The patch this nanobody covered on its target, a GFA family protein from Sphingomonas, consisted mostly of beta strands and a short loop. It offered exposed backbone for hydrogen bonding, along with a mix of greasy and charged side chains. Every structure and outcome here came from computation, and nothing was measured at the bench.

Target sequence: MSIDGRCHCGACTVRLPRLPDSVTECNCSLCRATGFRGVYFRSDEIEIAGDFDSYVRSDIGEAFLRNFRCSNCGMATHWEPLTAPPHERMGVNANMLDPTAIAGLPVRHVDGASW

Starting nanobody: EVQLQASGGGLVQAGGSLRLSCAASGRTDDIAAMAWFRQAPGKEREFVTAINWIGGATSYTDSVKGRFTISRDNAKNTVYLEMNSLKPEDTAVYYCATIPWGRRYSSGEPGSYNYWGQGTQVTVSS

Predicted complex (target, then binder):
């Protein structure tokens, strides 16, 4: 069963193929600043719609991801690899999903600040 | 493929109200957003309002803010446009249109829309 998610204002939406297995919390500076919590799927499994702004990290020497946010409310929504094959993994902000639907999921902690 | 049928237009005096409907059929699961555009004779088609299908967020062109309201009924695959305080400059053919899933878009850009209805005439007399 597909799962829909939305940014705070509802101008940006995502459709996931199924409930994710876990939620990932990364302590890197970007995830801390934005509140992004990751759920991961292949890019060809996810449908997105809306008007987005993007950011490629300017504080590291070799960024690998394009990070997206709603152009209206500013909520961090998802990221895509910069130079990955079409079926590569992408991340969606778990906070776009109904909090009751994800409340029971395991939380994985990643030490992204050490990378 | 999506088919769109717009209805509800008519002749109304300035200050009056009309309610337009746009019913979608066919592959309606592909609809991420719907919008209304309008076109007066001799003019280009212009954006009026849009609604994100699941998220519910709305946007309006400045000239209709406070007077027009877009809404949706997802169970009926239908959007509505409630038009109040109508002015002669609102006279146009009103078109509904859809944006598919899987794209980044700007609601004001006609190129973002993959299917268009045939339109319904709104005429506002002074």

Residues are numbered sequentially along each chain, with no antibody numbering scheme. In the starting model, the binder's CDR3 loop ran along the target's Ile48 to Gly50, CDR2 sat by Gly10 and Ala11, and CDR1 reached Arg15. All mutations were in the binder, and each mutant was made from the best design so far, the incumbent, and compared with it.

The first mutant combined aspartate 29 to tyrosine, isoleucine 54 to aspartate, arginine 103 to tryptophan and tyrosine 105 to glutamine. It probably bound far less strongly, going by the prediction. The binder's Arg103 and Tyr105 had made backbone hydrogen bonds with the target's Ile48 and Gly50, and Tyr105 also lay against Ala49. The mutant could not be placed reliably, so its new contacts were unknown.

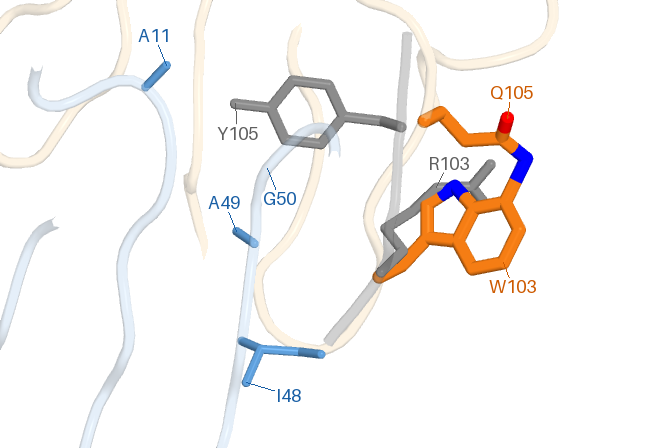
Arginine 103 to tryptophan and tyrosine 105 to glutamine, overlaid on the incumbent's pose, with old side chains gray, new ones orange and the target's Ile48 to Gly50 blue. The close-ups each come from a single predicted structure, whose polar contacts are dashed; the text goes by what most predictions agree on, which may be fewer bonds.

Next came asparagine 52 to valine and alanine 57 to phenylalanine, both in CDR2. Predicted affinity fell sharply. The binder's Asn52 had hydrogen-bonded to the backbone of the target's Ala11, which a valine side chain cannot do. Ala57 had nestled against that same target loop, where a phenyl ring may have been too large.

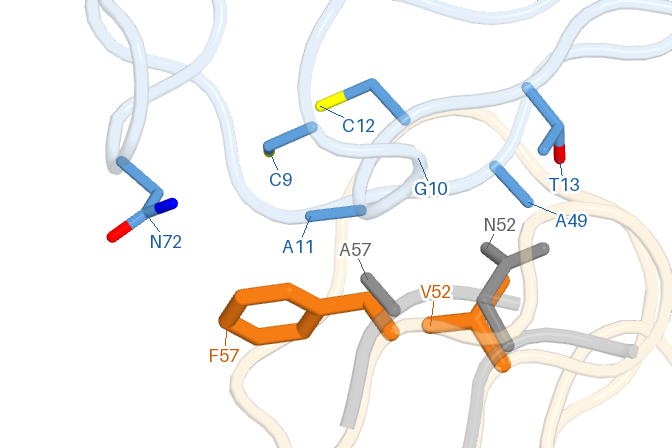
Asparagine 52 to valine and alanine 57 to phenylalanine beside the target's Gly10 and Ala11.

Isoleucine 54 to tryptophan, glycine 102 to aspartate, arginine 104 to isoleucine and serine 106 to tyrosine together left the modelled binding far inferior to the incumbent's. The binder's Arg104 had rested on the target's Phe52 and Phe68 while forming a salt bridge with Glu80. Isoleucine is greasy but uncharged, so losing that bridge was one possible cause.

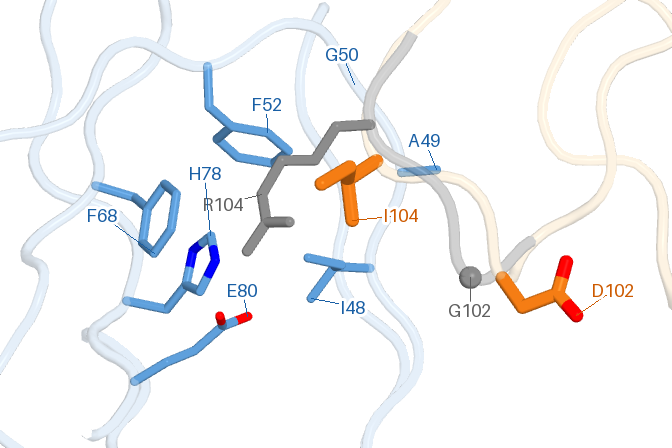
Arginine 104 to isoleucine and glycine 102 to aspartate, overlaid near the target's Ile48, Phe52, Phe68 and Glu80.

The mutant with glycine 55 to serine, alanine 57 to serine, arginine 104 to tyrosine and tyrosine 105 to glycine was predicted to bind much less strongly. Glycine left the binder no ring to lay against the target's Ala49 and Gly50. It may also have loosened a stretch of CDR3 that paired with the target's backbone.

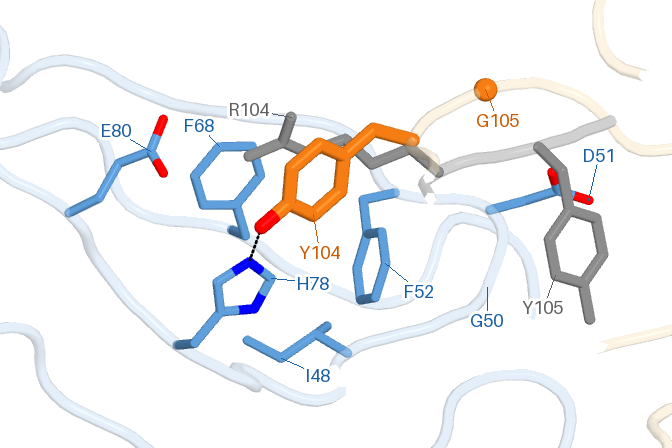
Arginine 104 to tyrosine and tyrosine 105 to glycine near the target's Gly50, Phe52 and Glu80.

With asparagine 52 to glutamate, isoleucine 54 to valine, glycine 102 to isoleucine and tyrosine 105 to arginine, computed affinity worsened greatly. The binder's Gly102 had shared a backbone hydrogen bond with the target's Ile48, and a branched side chain might have hindered so close an approach. No dependable complex emerged to test that idea.

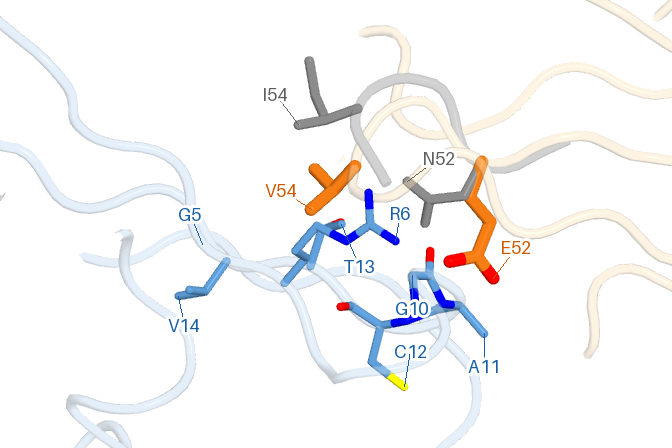
Asparagine 52 to glutamate and isoleucine 54 to valine, overlaid by the target's Gly10, Ala11 and Thr13.

Glycine 55 to aspartate, arginine 104 to asparagine, tyrosine 105 to asparagine and serine 106 to methionine made a binder expected to fall well short of the incumbent. Two short amides replaced the large CDR3 side chains that had covered the target from Ala49 to Phe52, presumably burying less surface.

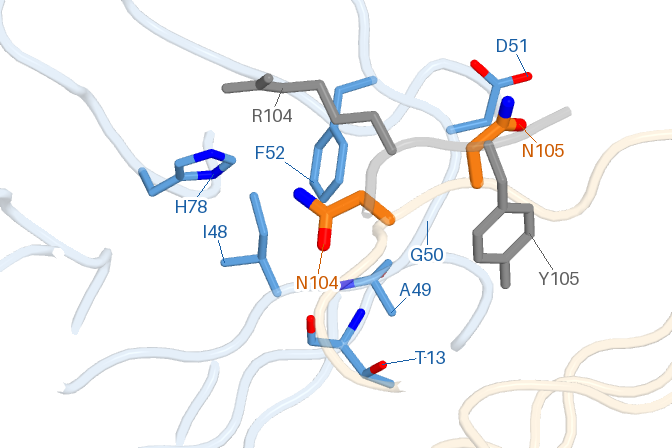
Arginine 104 and tyrosine 105, each to asparagine, overlaid along the target's Ile48 to Phe52.

The variant carrying asparagine 52 to glutamine and alanine 57 to asparagine probably bound far more weakly, according to the model. Glutamine kept the amide that had reached the target's Ala11 backbone but added a carbon, while asparagine enlarged position 57. Both modest changes faced the same target loop, which suggested a tight fit there.

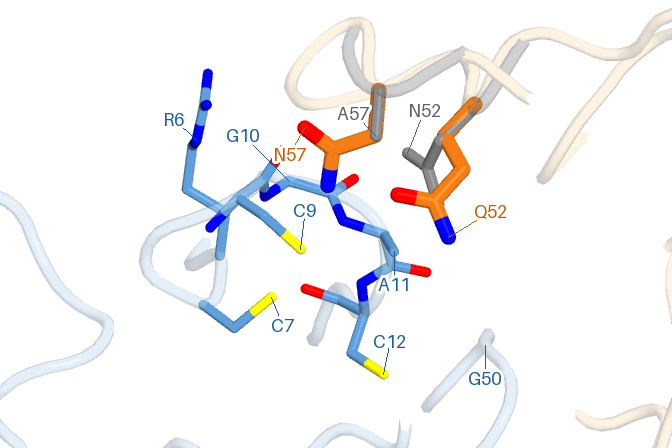
Asparagine 52 to glutamine and alanine 57 to asparagine, overlaid at the target's Cys9 to Cys12.

Then came asparagine 52 to leucine, glycine 55 to aspartate, tryptophan 101 to asparagine and tyrosine 105 to asparagine. Predicted affinity dropped steeply. The binder's Trp101 had bridged two target strands, Thr13 to Arg15 and Glu47 to Ala49. Asparagine could hardly replace that broad, flat surface, though the other three mutations also altered contact residues.

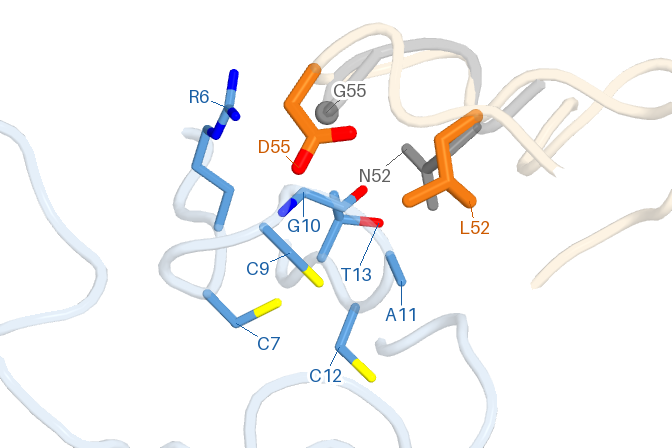
Asparagine 52 to leucine and glycine 55 to aspartate, overlaid near the target's Arg6, Gly10 and Ala11.

In modelled binding, aspartate 29 to asparagine, alanine 32 to glutamine, glycine 102 to threonine and tyrosine 105 to alanine put the mutant far behind the incumbent. The binder's Asp29 had held the target's Arg15 through a backbone hydrogen bond, which asparagine could in principle keep. Branching at 102 and losing the ring at 105 looked likelier causes.

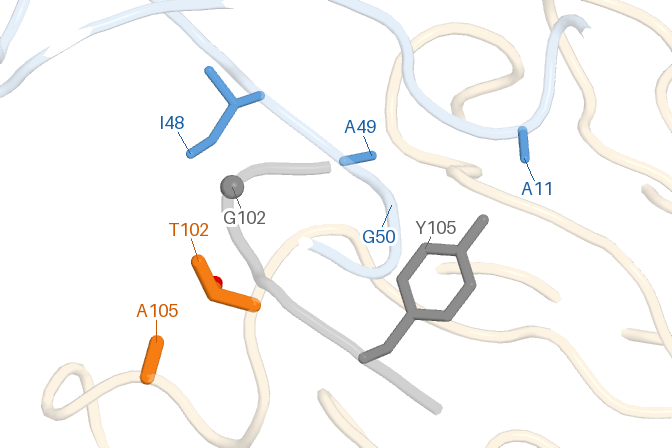
Tyrosine 105 to alanine and glycine 102 to threonine, overlaid beside the target's Ile48 to Gly50.

The mutant pairing alanine 57 to serine with glycine 111 to glutamate was predicted to bind less strongly, a plain loss though milder than the preceding ones. Serine added a hydroxyl where a methyl had met the target's Gly10 and Ala11. The binder's Gly111 had no regular partner on the target, so any effect there was presumably indirect. The binding position was again uncertain.

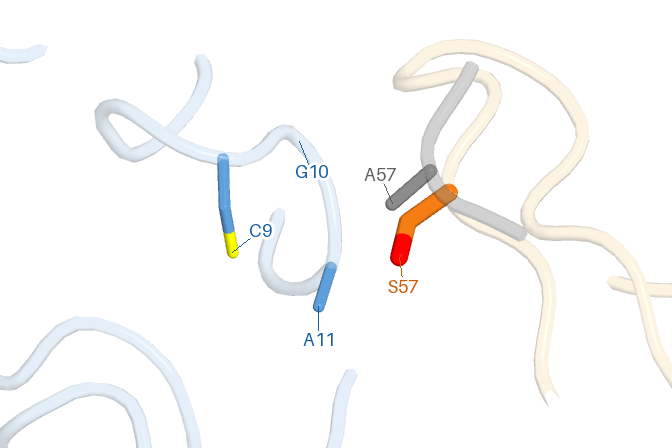
Alanine 57 to serine beside the target's Cys9, Gly10 and Ala11.

After isoleucine 54 to glutamine, glycine 102 to tyrosine, arginine 103 to leucine and arginine 104 to glutamine, expected affinity was much lower. This removed two positive charges from CDR3, including the partner of the target's Glu80, and put a ring where glycine had approached Ile48. Either could have upset the loop.

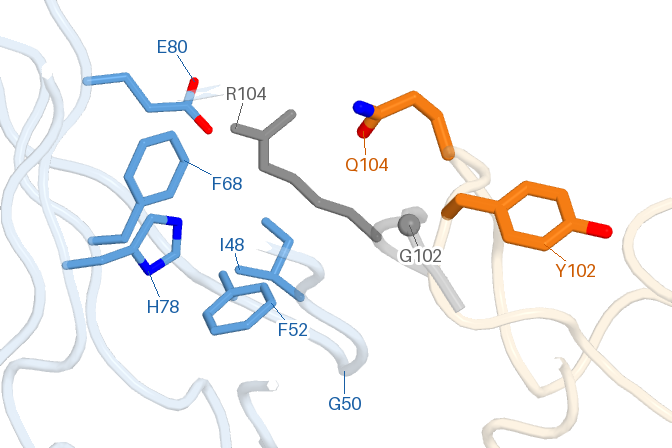
Arginine 104 to glutamine and glycine 102 to tyrosine, overlaid near the target's Ile48, Phe68 and Glu80.

Aspartate 29 to serine, isoleucine 54 to leucine, glycine 56 to proline and serine 106 to glutamate gave predicted binding far inferior to the incumbent's. The binder's Ile54, Gly56 and Ser106 had only grazed the target, so the contacts explained little. Proline may have distorted the CDR2 turn, or glutamate may have been repelled by the target's Asp51.

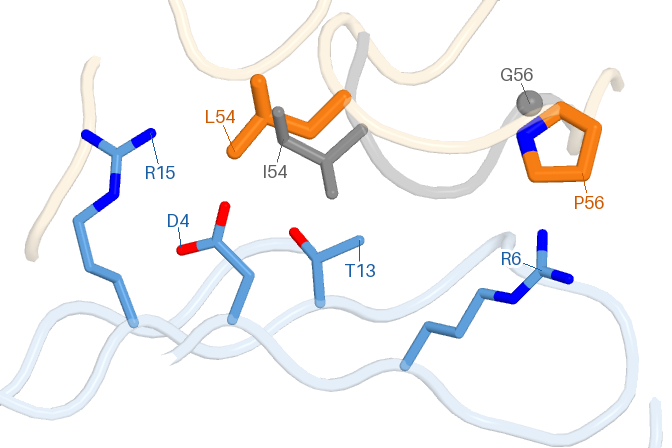
Isoleucine 54 to leucine and glycine 56 to proline near the target's Asp4, Arg6 and Thr13.

The asparagine 52 to tyrosine and tryptophan 101 to histidine variant probably bound much less strongly, as computed. Histidine kept an aromatic ring, but a smaller, more polar one for spanning the two target strands. Tyrosine meanwhile replaced a compact amide with bulk beside the target's Gly10, and the two effects could not be separated.

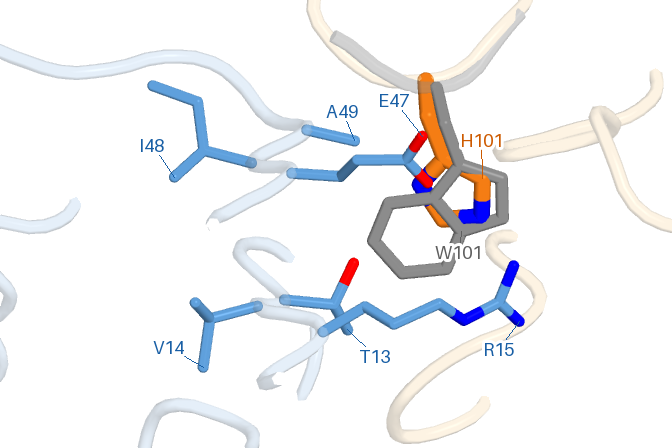
Tryptophan 101 to histidine, overlaid on the target's Thr13 to Arg15 and Glu47 to Ala49.

Another mutant took aspartate 29 to asparagine, glycine 55 to glutamate, alanine 57 to glycine and serine 106 to glycine. Modelled affinity worsened heavily. The binder's Gly55 had hydrogen-bonded through its backbone to the target's Arg6, perhaps in a turn shape that suited glycine. Shrinking position 57 also removed the methyl that had touched the target's loop.

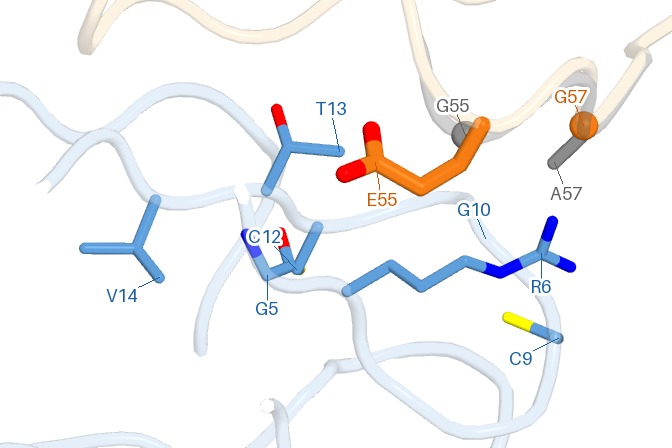
Glycine 55 to glutamate and alanine 57 to glycine near the target's Arg6 and Gly10.

Alanine 32 to valine, glycine 56 to asparagine, glycine 102 to aspartate and arginine 104 to histidine left the binder far below the incumbent in predicted binding. Histidine is shorter than arginine and mostly neutral, a poor substitute opposite the target's Glu80. Aspartate also brought negative charge toward an already acidic region.

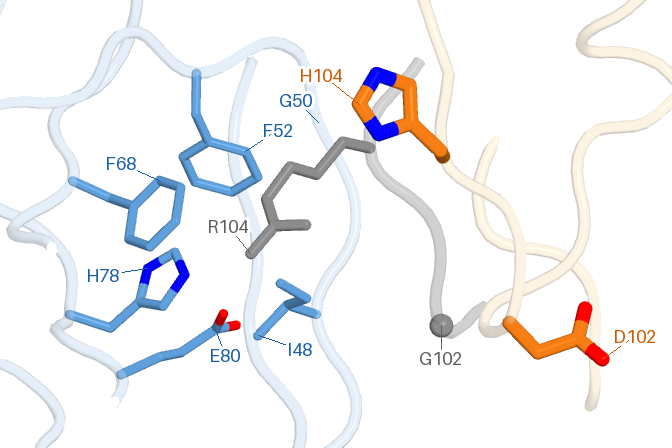
Arginine 104 to histidine and glycine 102 to aspartate, overlaid near the target's Ile48, Phe52 and Glu80.

The mutant with alanine 33 to isoleucine, glutamate 109 to aspartate, proline 110 to glutamate and glycine 111 to asparagine was predicted to bind far more strongly, and became the incumbent. None of these positions had been in lasting contact with the target. Now Ile33, in CDR1, reached the target's Ala49, a natural partner for a greasy side chain, while the other three stayed off the interface.

Contacts shifted elsewhere too. The binder's Arg103 gained a salt bridge with the target's Glu80 and leaned on Ile48, and Asn52 met Thr13. Arg104 left the target's Phe52 and Phe68, and Tyr105 left Ala49. CDR3 seemed to have reseated, perhaps nudged by isoleucine or freed by the loss of proline, but no single mutation could take the credit.

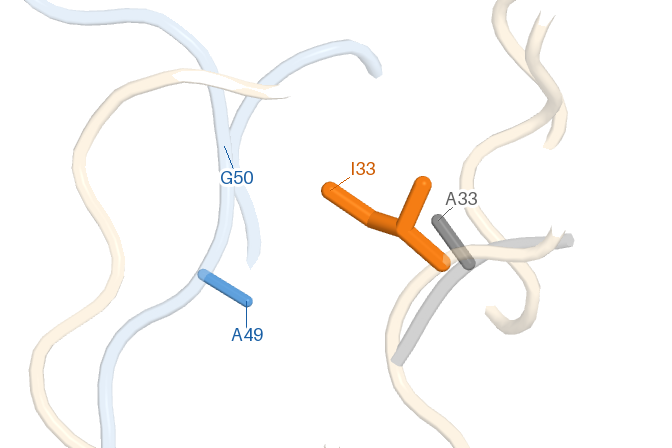
Alanine 33 to isoleucine beside the target's Ala49 and Gly50.

On that background came aspartate 109 to glutamate and asparagine 111 to glycine, restoring two starting residues. Predicted affinity improved, and this mutant took over as incumbent, keeping Ile33 and Glu110. Neither position touched the target consistently before or after, so contacts did not explain the gain. It did show that the earlier mutations at 109 and 111 were dispensable.

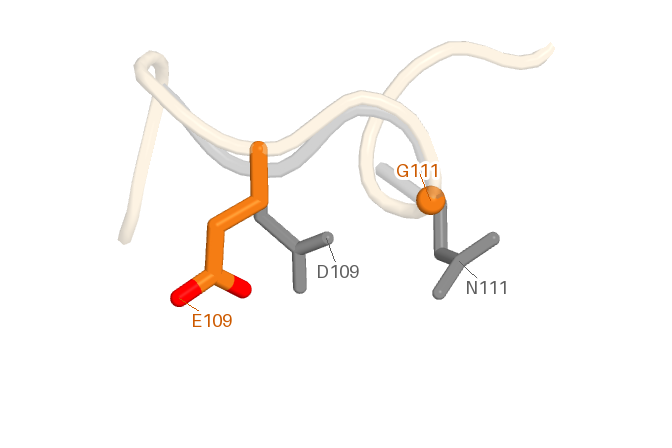
Aspartate 109 to glutamate and asparagine 111 to glycine, with no target residue near enough to draw.

Arginine 103 to proline, arginine 104 to tyrosine, tyrosine 105 to glycine and serine 106 to proline made the modelled binding far inferior to the incumbent's. In the incumbent, Arg103 paired with the target's Glu80, Tyr105 lay against Ile48, Phe52 and Phe68, and residues 104 to 106 bonded backbone to backbone with the target. The mutant gave up that charge and that ring, and proline has no backbone NH to donate. Together these plausibly explained why no convincing complex formed.

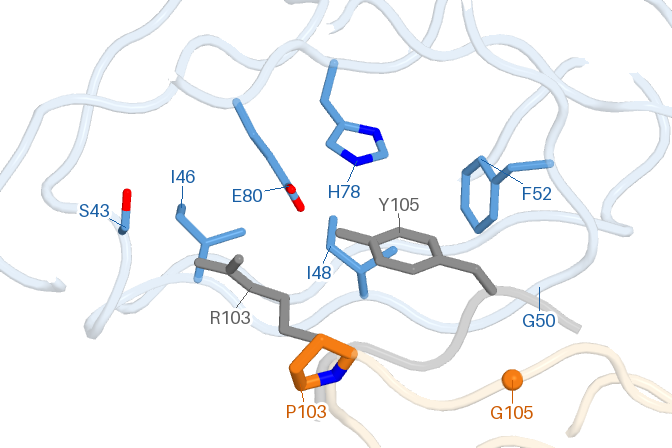
Arginine 103 to proline and tyrosine 105 to glycine, overlaid near the target's Ser43, Ile48, Phe52 and Glu80.

The best design overall carried just two changes from the start, alanine 33 to isoleucine and proline 110 to glutamate. It had a confidently modelled interface and far better predicted binding than the original.

Final nanobody: EVQLQASGGGLVQAGGSLRLSCAASGRTDDIAIMAWFRQAPGKEREFVTAINWIGGATSYTDSVKGRFTISRDNAKNTVYLEMNSLKPEDTAVYYCATIPWGRRYSSGEEGSYNYWGQGTQVTVSS

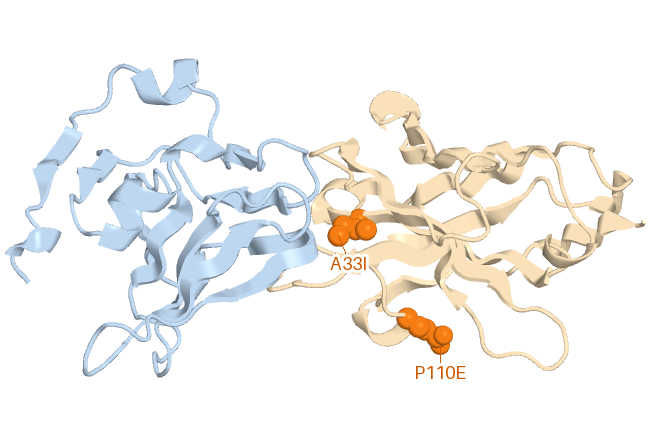
The whole final complex, with the target pale blue, the binder pale orange and the changed side chains at 33 and 110 as orange spheres.

Against this target, the predictions favored a CDR3 lying along the exposed strand, with Gly102 and residues 104 to 106 bonding to the target's backbone at Ile48, Gly50 and Phe52. Three large binder side chains anchored it. Trp101 spread across two strands, and Arg103 lay by the target's Ile48 and Met90 while pairing with Glu80. Tyr105 combined a ring against the target's Phe52 and Phe68 with hydrogen bonds to His78 and Glu80.

Around that core, the favored design had greasy Ile33 against the target's Ala49, a serine at 107 bonding to Asp51, and glutamate replacing proline at 110. CDR2 stayed compact, with Asn52 bonding to the target's Ala11 and Thr13, Gly55 by Arg6 and Ala57 against the loop. Since mutations always came in groups, the warnings apply to combinations: the predictions disfavored those that crowded CDR2, gave Gly102 a side chain, shrank the aromatic anchors, removed the charge facing Glu80 or put prolines into the pairing strand.